Engineer: The target is a winged helix-turn-helix domain-containing protein from Nocardioides: MTRKRVSSTSGSTSSTTRRTSSTRVPGAPAKPPVVHRRTPTVEFKPFILLLLQEAGGEREADLLYDELPERMSEQMRPGDHETGPTGELRWRTAARKARKELADEGFVQAPQPGVLELTDRGRALPPVFDV

The starting binder is a nanobody: QVQLVESGGGLVQAGGSLRLSCAASGFADIKGFGWWYRQAPGKEREWVAAILNSGYQMWYADSVKGRFTISRDNAKNTVYLQMNSLKPEDTAVYYCNVFLLTVGGKVKSYWGQGTQVTVSA

Predicted starting complex, target first:
């Protein structure tokens, strides 16, 4: 029922005294209401690169993935915490896909199971944050 | 106070071009990386393009590959989205999102207010 107050008022919110929308100011508004979706695979790529760069170019994959939610906490979405068919968390599946895409692009590789490292091309990338 | 201001939106006919800008104020440099998102009425927010701080690597959503180009101008502290061959389905509010590394080592995200792009048939 209350869902109705936000949708059917196509022309205006006149009959409902919702003042919050009428006081919208330019600048840094609240993020648009986002349908609870999962973080796109591409958004993980710079953070994977960042964590590898911070580690000197190589680290254990599971430890890297475990750190991602904290380092990219502002990108994480509620749907990321759902599980897929195998029981893996959706964000972890997306992170592994992002790592595979970075490998296809020639930036990372897995010299042995459970280890990620930057390739020579990956090490040639400038720091993700230019400090 | 860090603020991002998008500009360059407007009304354009199909096949036309627009260049969006995302300019930062309240800090000296955008030293992180930037993304463009868009949201059409009644639809989910959609990622469009990303660029690393260096300008070395860019990524694009499949729906815009070959038509849109993301870039940055370090001298102007600005990220751009060049949109060519615009289609009515590109109609949306376009948002800039940038990330900076804070003193505490945490990554902080900043959003602009959005700029409307309307593509008429």
């Amino acid at each position: 029922m209350t869902r109705k107050r936000v949708s059917s008022t196509s022309g205006s919110t006149s009959s409902t005294t919702r003042r919050t929308s009428s006081t919208r100011v330019p600048g840094a508004p609240a993020k648009p209401p986002v349908v609870h979706r999962r973080t796109p695979t591409v958004e993980f790529k710079p953070f994977i690169l960042l964590l590898l760069q911070e580690a000197g170019g190589e680290r254990e994959a599971d430890l890297l993935y475990d750190e991602l939610p904290e380092r990219m906490s502002e990108q994480m979405r509620p749907g990321d915490h759902e599980t897929g068919p195998t029981g893996e968390l959706r964000w972890r599946t997306a992170a592994r896909k992002a790592r595979k895409e970075l490998a296809d692009e020639g930036f990372v590789q897995a010299p042995q199971p459970g280890v990620l490292e930057l390739t020579d091309r990956g090490r040639a990338l400038p720091p993700v944050f230019d400090v | 106070q860090v603020q991002l201001v998008e500009s360059g939106g407007g009304l354009v006919q199909a096949g036309g071009s627009l260049r969006l800008s995302c300019a930062a104020s309240g800090f000296a440099d955008i030293k992180g990386f930037g993304w463009w998102y868009r949201q059409a009425p009644g639809k989910e927010r959609e990622w469009v393009a990303a660029i690393l701080n260096s300008g070395y690597q860019m990524w694009y959503a499949d729906s815009v590959k070959g038509r849109f180009t993301i870039s940055r101008d370090n001298a102007k502290n600005t990220v751009y989205l060049q949109m060519n061959s615009l289609k009515p389905e590109d109609t949306a509010v376009y948002y800039c999102n940038v990330f900076l590394l804070t003193v505490g080592g945490k990554v902080k995200s900043y959003w602009g207010q959005g700029t409307q792009v309307t593509v008429s048939a």

Where do they meet?

Analyst: The nanobody covers helical target residues, including Val42, Glu43, Pro46, Phe47, Gln75 and Glu105, and the target's tail around Phe129. Numbering runs sequentially along each chain, not by an antibody scheme. All the structures and outcomes here are computed predictions, untested by experiment.

Engineer: The binder's Gly32, in CDR1, only grazes target Val128 and Phe129. Tell me whether G32A makes binding better or worse.

Analyst: Neither; predicted binding is about equal, so Gly32 stays. Ala32 makes no lasting contact. Binder Trp35 gains target Val42, while binder Lys31 loses its backbone hydrogen bond to Asp130 and binder Phe99 leaves Phe47. These changes may roughly cancel.

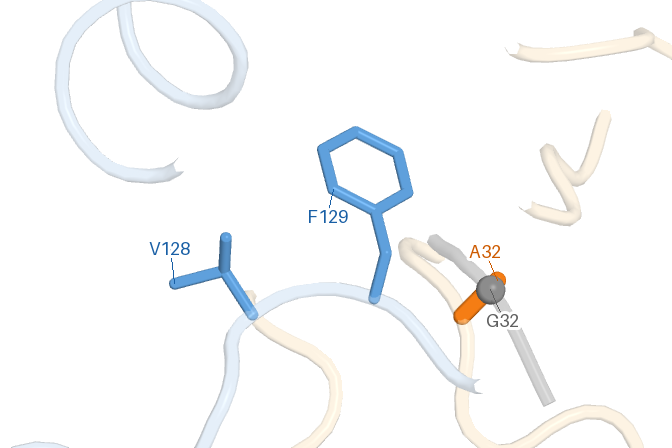
G32A beside target Val128 and Phe129, with the old side chain gray, the new one orange and target residues blue. Here and below, any dashes link polar atoms that lie close in one sampled model; a bond that most other predictions lack is treated as absent in the text.

Engineer: Trp59 in CDR2 rests against target Val42 and Lys45 and hydrogen-bonds to Glu105. Would the W59L variant bind less well than the starting design?

Analyst: Yes, far less well in the prediction, and no reliable pose emerges. Leucine has neither tryptophan's broad ring nor its hydrogen-bond donor, and both probably matter here.

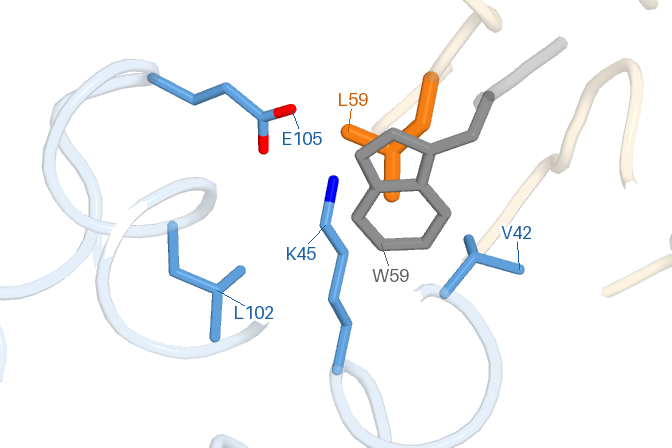
W59L with target Val42, Lys45, Leu102 and Glu105.

Engineer: Ser109 in CDR3 makes a backbone hydrogen bond to target Glu74. What's S109Y likely to do to binding?

Analyst: Likely diminish it. Tyrosine hydrogen-bonds to target Glu43 and Gln75, but the modelled pose moves. Binder Phe33 loses Phe47 and Phe129, and binder Lys31 loses its bond to Asp130. Accommodating the ring seems to cost more than it returns.

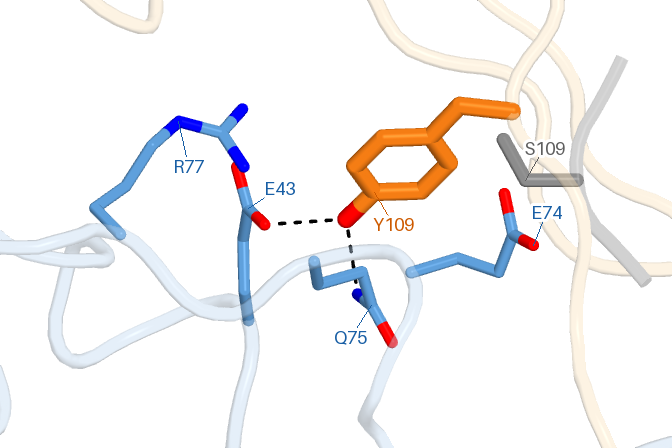
S109Y with target Glu43, Glu74, Gln75 and Arg77.

Engineer: Phe99 in CDR3 touches target Phe47, Gln75 and Phe129. So if I introduce F99L, does binding go down?

Analyst: No, it's predicted to go up, making this the best design so far. Leucine keeps both target phenylalanines as the binder resettles. Binder Trp35 gains Val42, though binder Phe33 loses Phe47 and Phe129, and Tyr56 loses Pro126. A smaller hydrophobic side chain may fit more easily against the two rings.

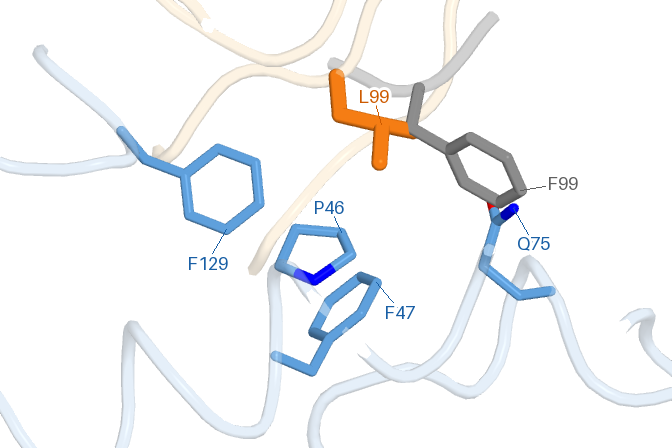
F99L with target Pro46, Phe47, Gln75 and Phe129.

Engineer: With F99L carried forward, Gln57 in CDR2 lies against target Phe107. Tell me whether Q57R leaves binding better or worse.

Analyst: Much worse, by prediction. There's no dependable pose to explain it, though a long, charged side chain may be hard to accommodate beside that aromatic ring.

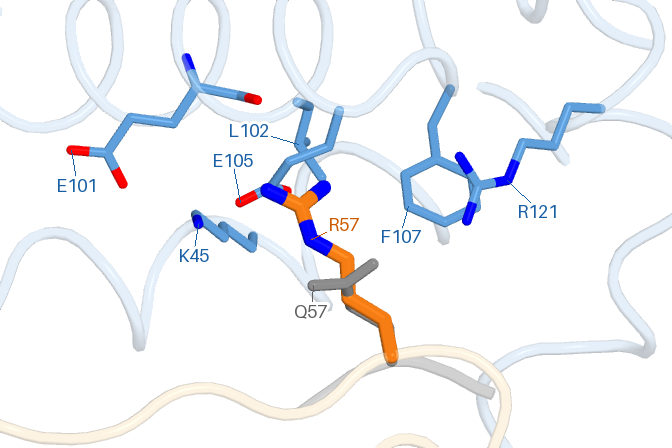
Q57R laid onto the earlier design's pose, near target Glu105, Phe107 and Arg121.

Engineer: At that same contact with target Phe107, would the Q57E variant bind less well than the best design so far?

Analyst: Yes, it's expected to bind less well. Glutamate keeps Phe107 and even forms a salt bridge with target Arg121. Perhaps that pairing doesn't repay the cost of drawing a charge partly out of water.

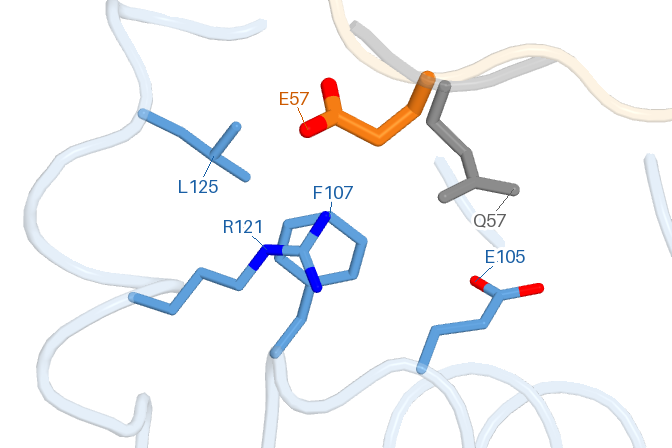
Q57E with target Glu105, Phe107, Arg121 and Leu125.

Engineer: Ala50 in CDR2 just brushes target Val42. What's A50Q likely to do to binding?

Analyst: Likely diminish it sharply, and the prediction can't place the binder with any certainty. My inference is that alanine occupies a space too tight for a longer, polar side chain.

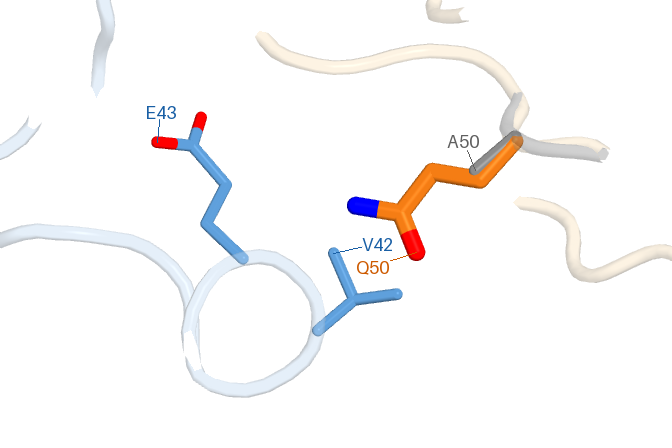
A50Q laid onto the earlier design's pose, near target Val42 and Glu43.

Engineer: Gly105 in CDR3 hydrogen-bonds through its backbone to target Arg71. So if I introduce G105S, does binding go down?

Analyst: No, predicted binding holds steady, and the swap isn't kept. Serine preserves the bond, which needs no particular side chain, and adds no new contact.

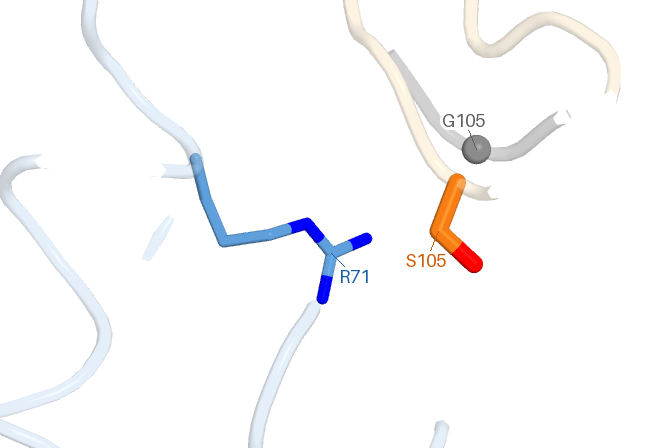
G105S with target Arg71.

Engineer: Leu101 in CDR3 leans on target Phe129. Tell me whether L101V makes binding better or worse.

Analyst: Worse, as modelled. Valine still meets Phe129 and also reaches target Val131, so the contacts don't explain the loss. Its shorter shape, branched next to the backbone, may suit this loop less well.

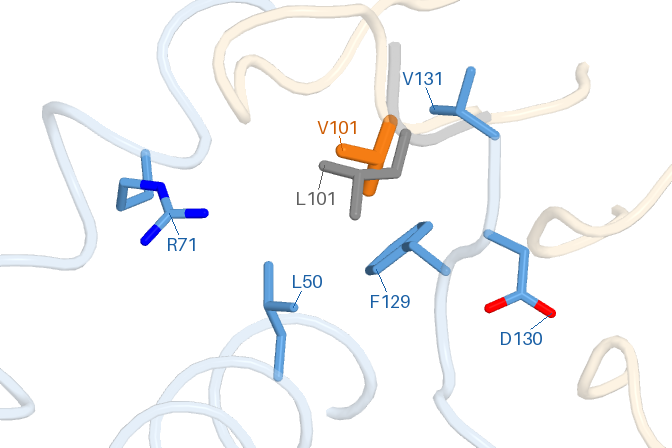
L101V with target Leu50, Phe129, Asp130 and Val131.

Engineer: Back at binder Gly105 and its backbone bond to target Arg71, would the G105A variant bind less well?

Analyst: No, it's predicted to bind about as well. The bond persists, and the methyl group appears too short to reach anything useful. The best design so far still carries only F99L.

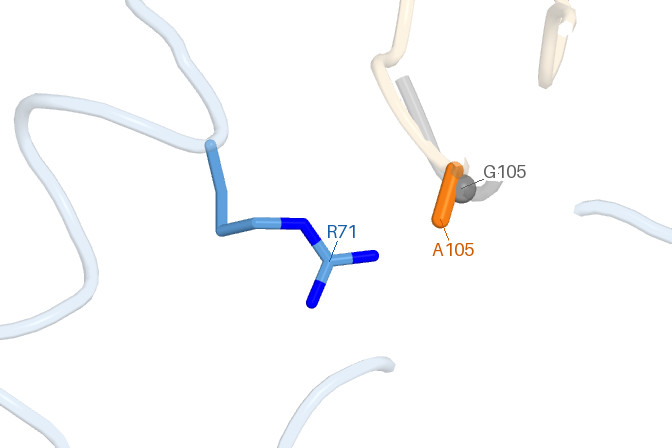
G105A with target Arg71.

Engineer: And what's G105R likely to do, replacing that same glycine beside target Arg71?

Analyst: Likely enhance binding greatly, so F99L/G105R becomes the best design so far. In the model, arginine keeps the backbone bond and forms salt bridges with target Glu54 and Glu67 as the pose adjusts. It also lies against the like-charged Arg71, and binder Asn53 loses a hydrogen bond to the backbone of target Pro127. Reaching the acidic residues probably outweighs both costs.

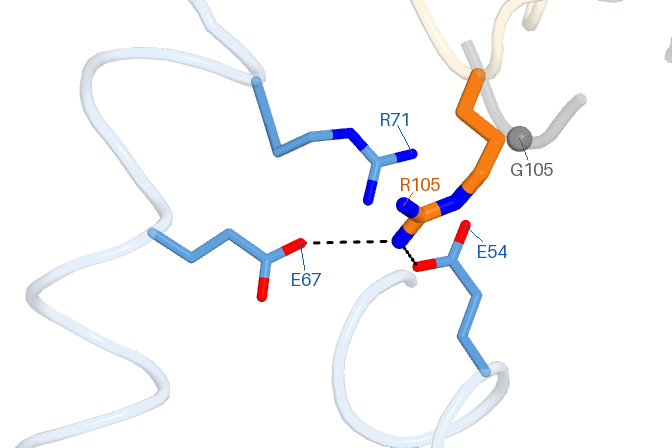
G105R with target Glu54, Glu67 and Arg71.

Engineer: Binder Leu99 sits against target Phe47 and Phe129. So if I add L99T, does binding go down?

Analyst: Yes, computed binding drops. Threonine hydrogen-bonds to target Gln75 and keeps Phe129 but gives up Phe47. The binder moves, its Leu52 leaving Leu125 and its Leu101 losing a backbone bond to Asp130. A polar contact seems a poor trade for hydrophobic packing here.

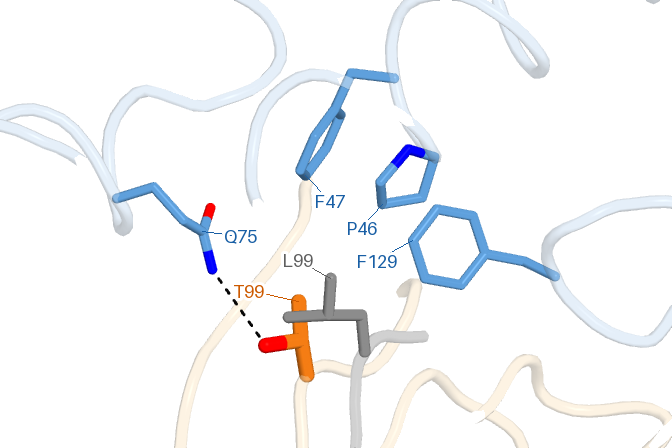
L99T with target Pro46, Phe47, Gln75 and Phe129.

Engineer: Binder Trp59 now touches target Val42, Lys45 and Glu105, still hydrogen-bonding to the last. Tell me whether W59Q leaves binding better or worse.

Analyst: Worse, the prediction says. Glutamine keeps Val42 and hydrogen-bonds to Lys45 but loses Glu105. In the altered pose, binder Phe33 and Leu101 gain interactions with target Phe129, while binder Leu52 loses Leu125. Since leucine also falls short, the site probably favors tryptophan's combination of breadth and hydrogen bonding.

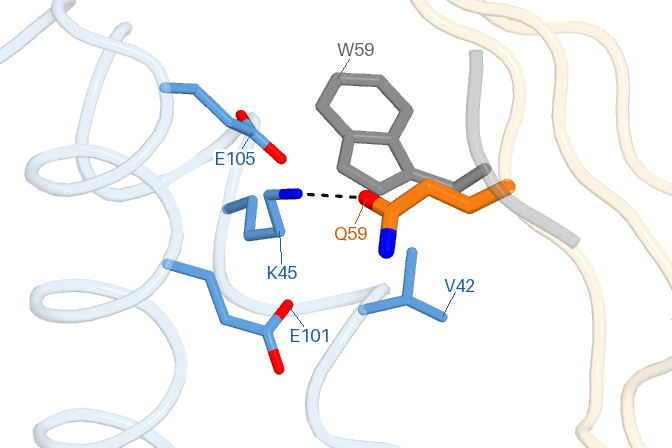
W59Q with target Val42, Lys45, Glu101 and Glu105.

Engineer: Val107 in CDR3 contacts target Phe47 and Phe129. Would the V107T variant bind less well than the best design so far?

Analyst: Yes, it's predicted to bind far less well. Threonine retains only Phe47, and the pose changes, with binder Asn53 gaining hydrogen bonds to the target backbone at Pro127 and Val128. Valine and threonine are nearly the same shape, so the likely trouble is a hydroxyl replacing a methyl against a hydrophobic patch.

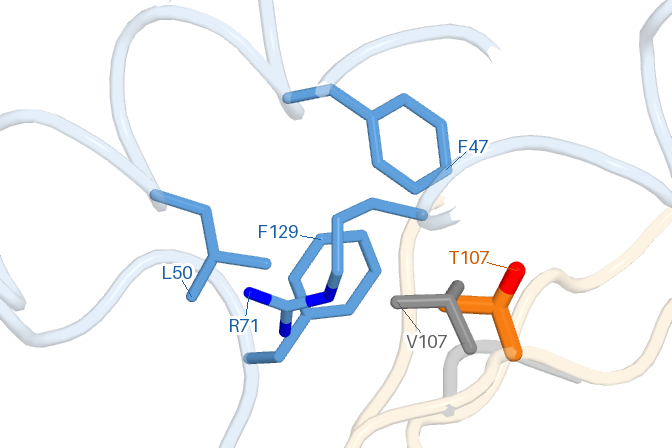
V107T with target Phe47, Leu50, Arg71 and Phe129.

Engineer: Binder Leu101 now meets target Leu50, Phe129 and Val131, with a backbone bond to Asp130. What's L101F likely to do?

Analyst: Likely diminish binding a great deal. Of those partners, the modelled phenylalanine keeps only Phe129. The binder shifts, and its Arg105 loses Glu67, Leu52 loses Leu125 and Tyr37 stops packing against Glu43, though Asn53 gains a bond to Val128. With valine also worse, leucine's particular size and shape seem to matter.

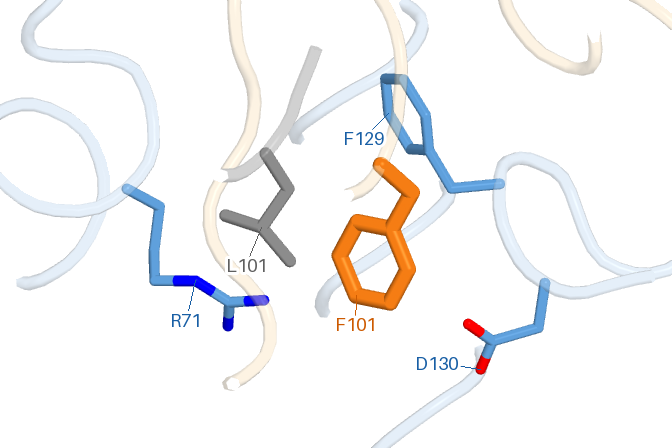
L101F with target Arg71, Phe129 and Asp130, the old binder laid onto the new pose.

Engineer: Binder Gln57 currently touches target Glu105 and Phe107. So if I introduce Q57K, does binding go down?

Analyst: Yes, it's expected to drop. Lysine touches both but forms no salt bridge. As the pose moves, binder Leu99 gains Gln75 and Leu101 loses its backbone bond to Asp130. All three charged replacements fare worse, which suggests this position prefers a neutral residue.

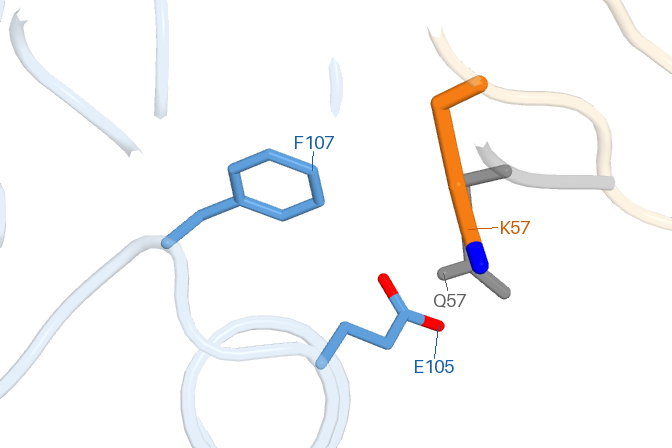
Q57K with target Glu105 and Phe107.

Engineer: Phe33 in CDR1 now rests on target Pro46 and Leu49. Tell me whether F33I makes binding better or worse.

Analyst: Better, by prediction, and the swap is kept. Isoleucine contacts target Pro46, Val128 and Phe129. Binder Lys31 regains its backbone bond to Asp130, Trp59 gains Pro46 and Leu99 gains Gln75, while binder Trp35, Tyr37 and Leu52 each lose some packing. The smaller side chain may let CDR1 settle against the target's tail.

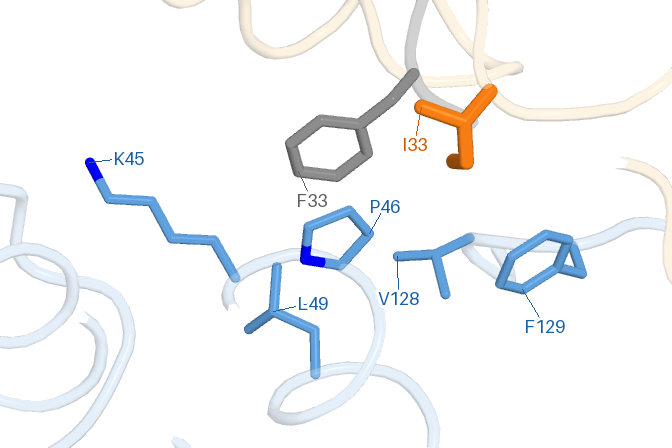
F33I with target Pro46, Leu49, Val128 and Phe129.

Engineer: Next door, binder Gly32 has only a glancing contact with target Phe129. Would the G32I variant bind less well than the best design so far?

Analyst: Yes, less well as computed. Isoleucine hardly meets Phe129 either, and the binder repositions. Its Lys31 and Asn53 gain Phe129 and Trp35 gains Pro46, but Lys31 lets go of Asp130, and binder Glu44 loses a salt bridge with target Arg37. Alanine is tolerated in the starting design, so the greater bulk may be what disturbs the loop.

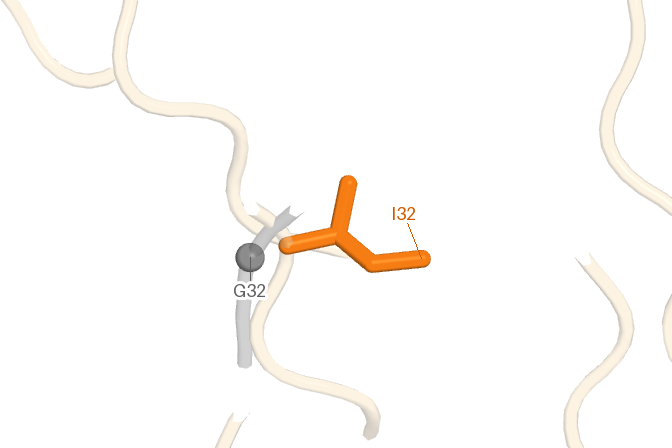
G32I with the old binder laid onto the new pose and no target residue close enough to draw.

Engineer: Which design comes out best overall?

Analyst: F33I/F99L/G105R, which has a confidently modelled interface and is predicted to bind far better than the start: QVQLVESGGGLVQAGGSLRLSCAASGFADIKGIGWWYRQAPGKEREWVAAILNSGYQMWYADSVKGRFTISRDNAKNTVYLQMNSLKPEDTAVYYCNVLLLTVGRKVKSYWGQGTQVTVSA

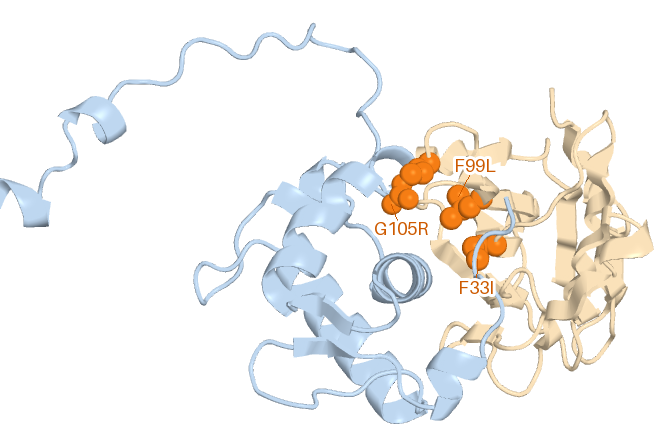
The final complex, with the target pale blue, the binder pale orange and the F33I/F99L/G105R side chains as orange spheres.

Engineer: So what does this target want from a binder?

Analyst: The predictions favor aliphatic side chains against the hydrophobic patch formed by target Pro46, Phe47 and Phe129. Binder Ile33, Leu99, Leu101 and Val107 all converge on Phe129. Alongside, they favor the binder's broad Trp59 over target Val42 and Lys45, hydrogen-bonded to Glu105, with neutral Gln57 against Phe107. At binder position 105 they favor a long, positive arginine, which reaches target Glu54 in the final design. Backbone hydrogen bonds from binder Lys31, Arg105 and Ser109 to target Asp130, Arg71 and Glu74, respectively, accompany that packing.

On the binder, the predictions argue against polar threonine at 99 or 107, shrinking or enlarging Leu101, smaller replacements for Trp59, either charge at 57, and bulk at 32, 50 or 109. An added hydrogen bond or salt bridge doesn't guarantee better predicted binding, especially when hydrophobic packing is lost in exchange.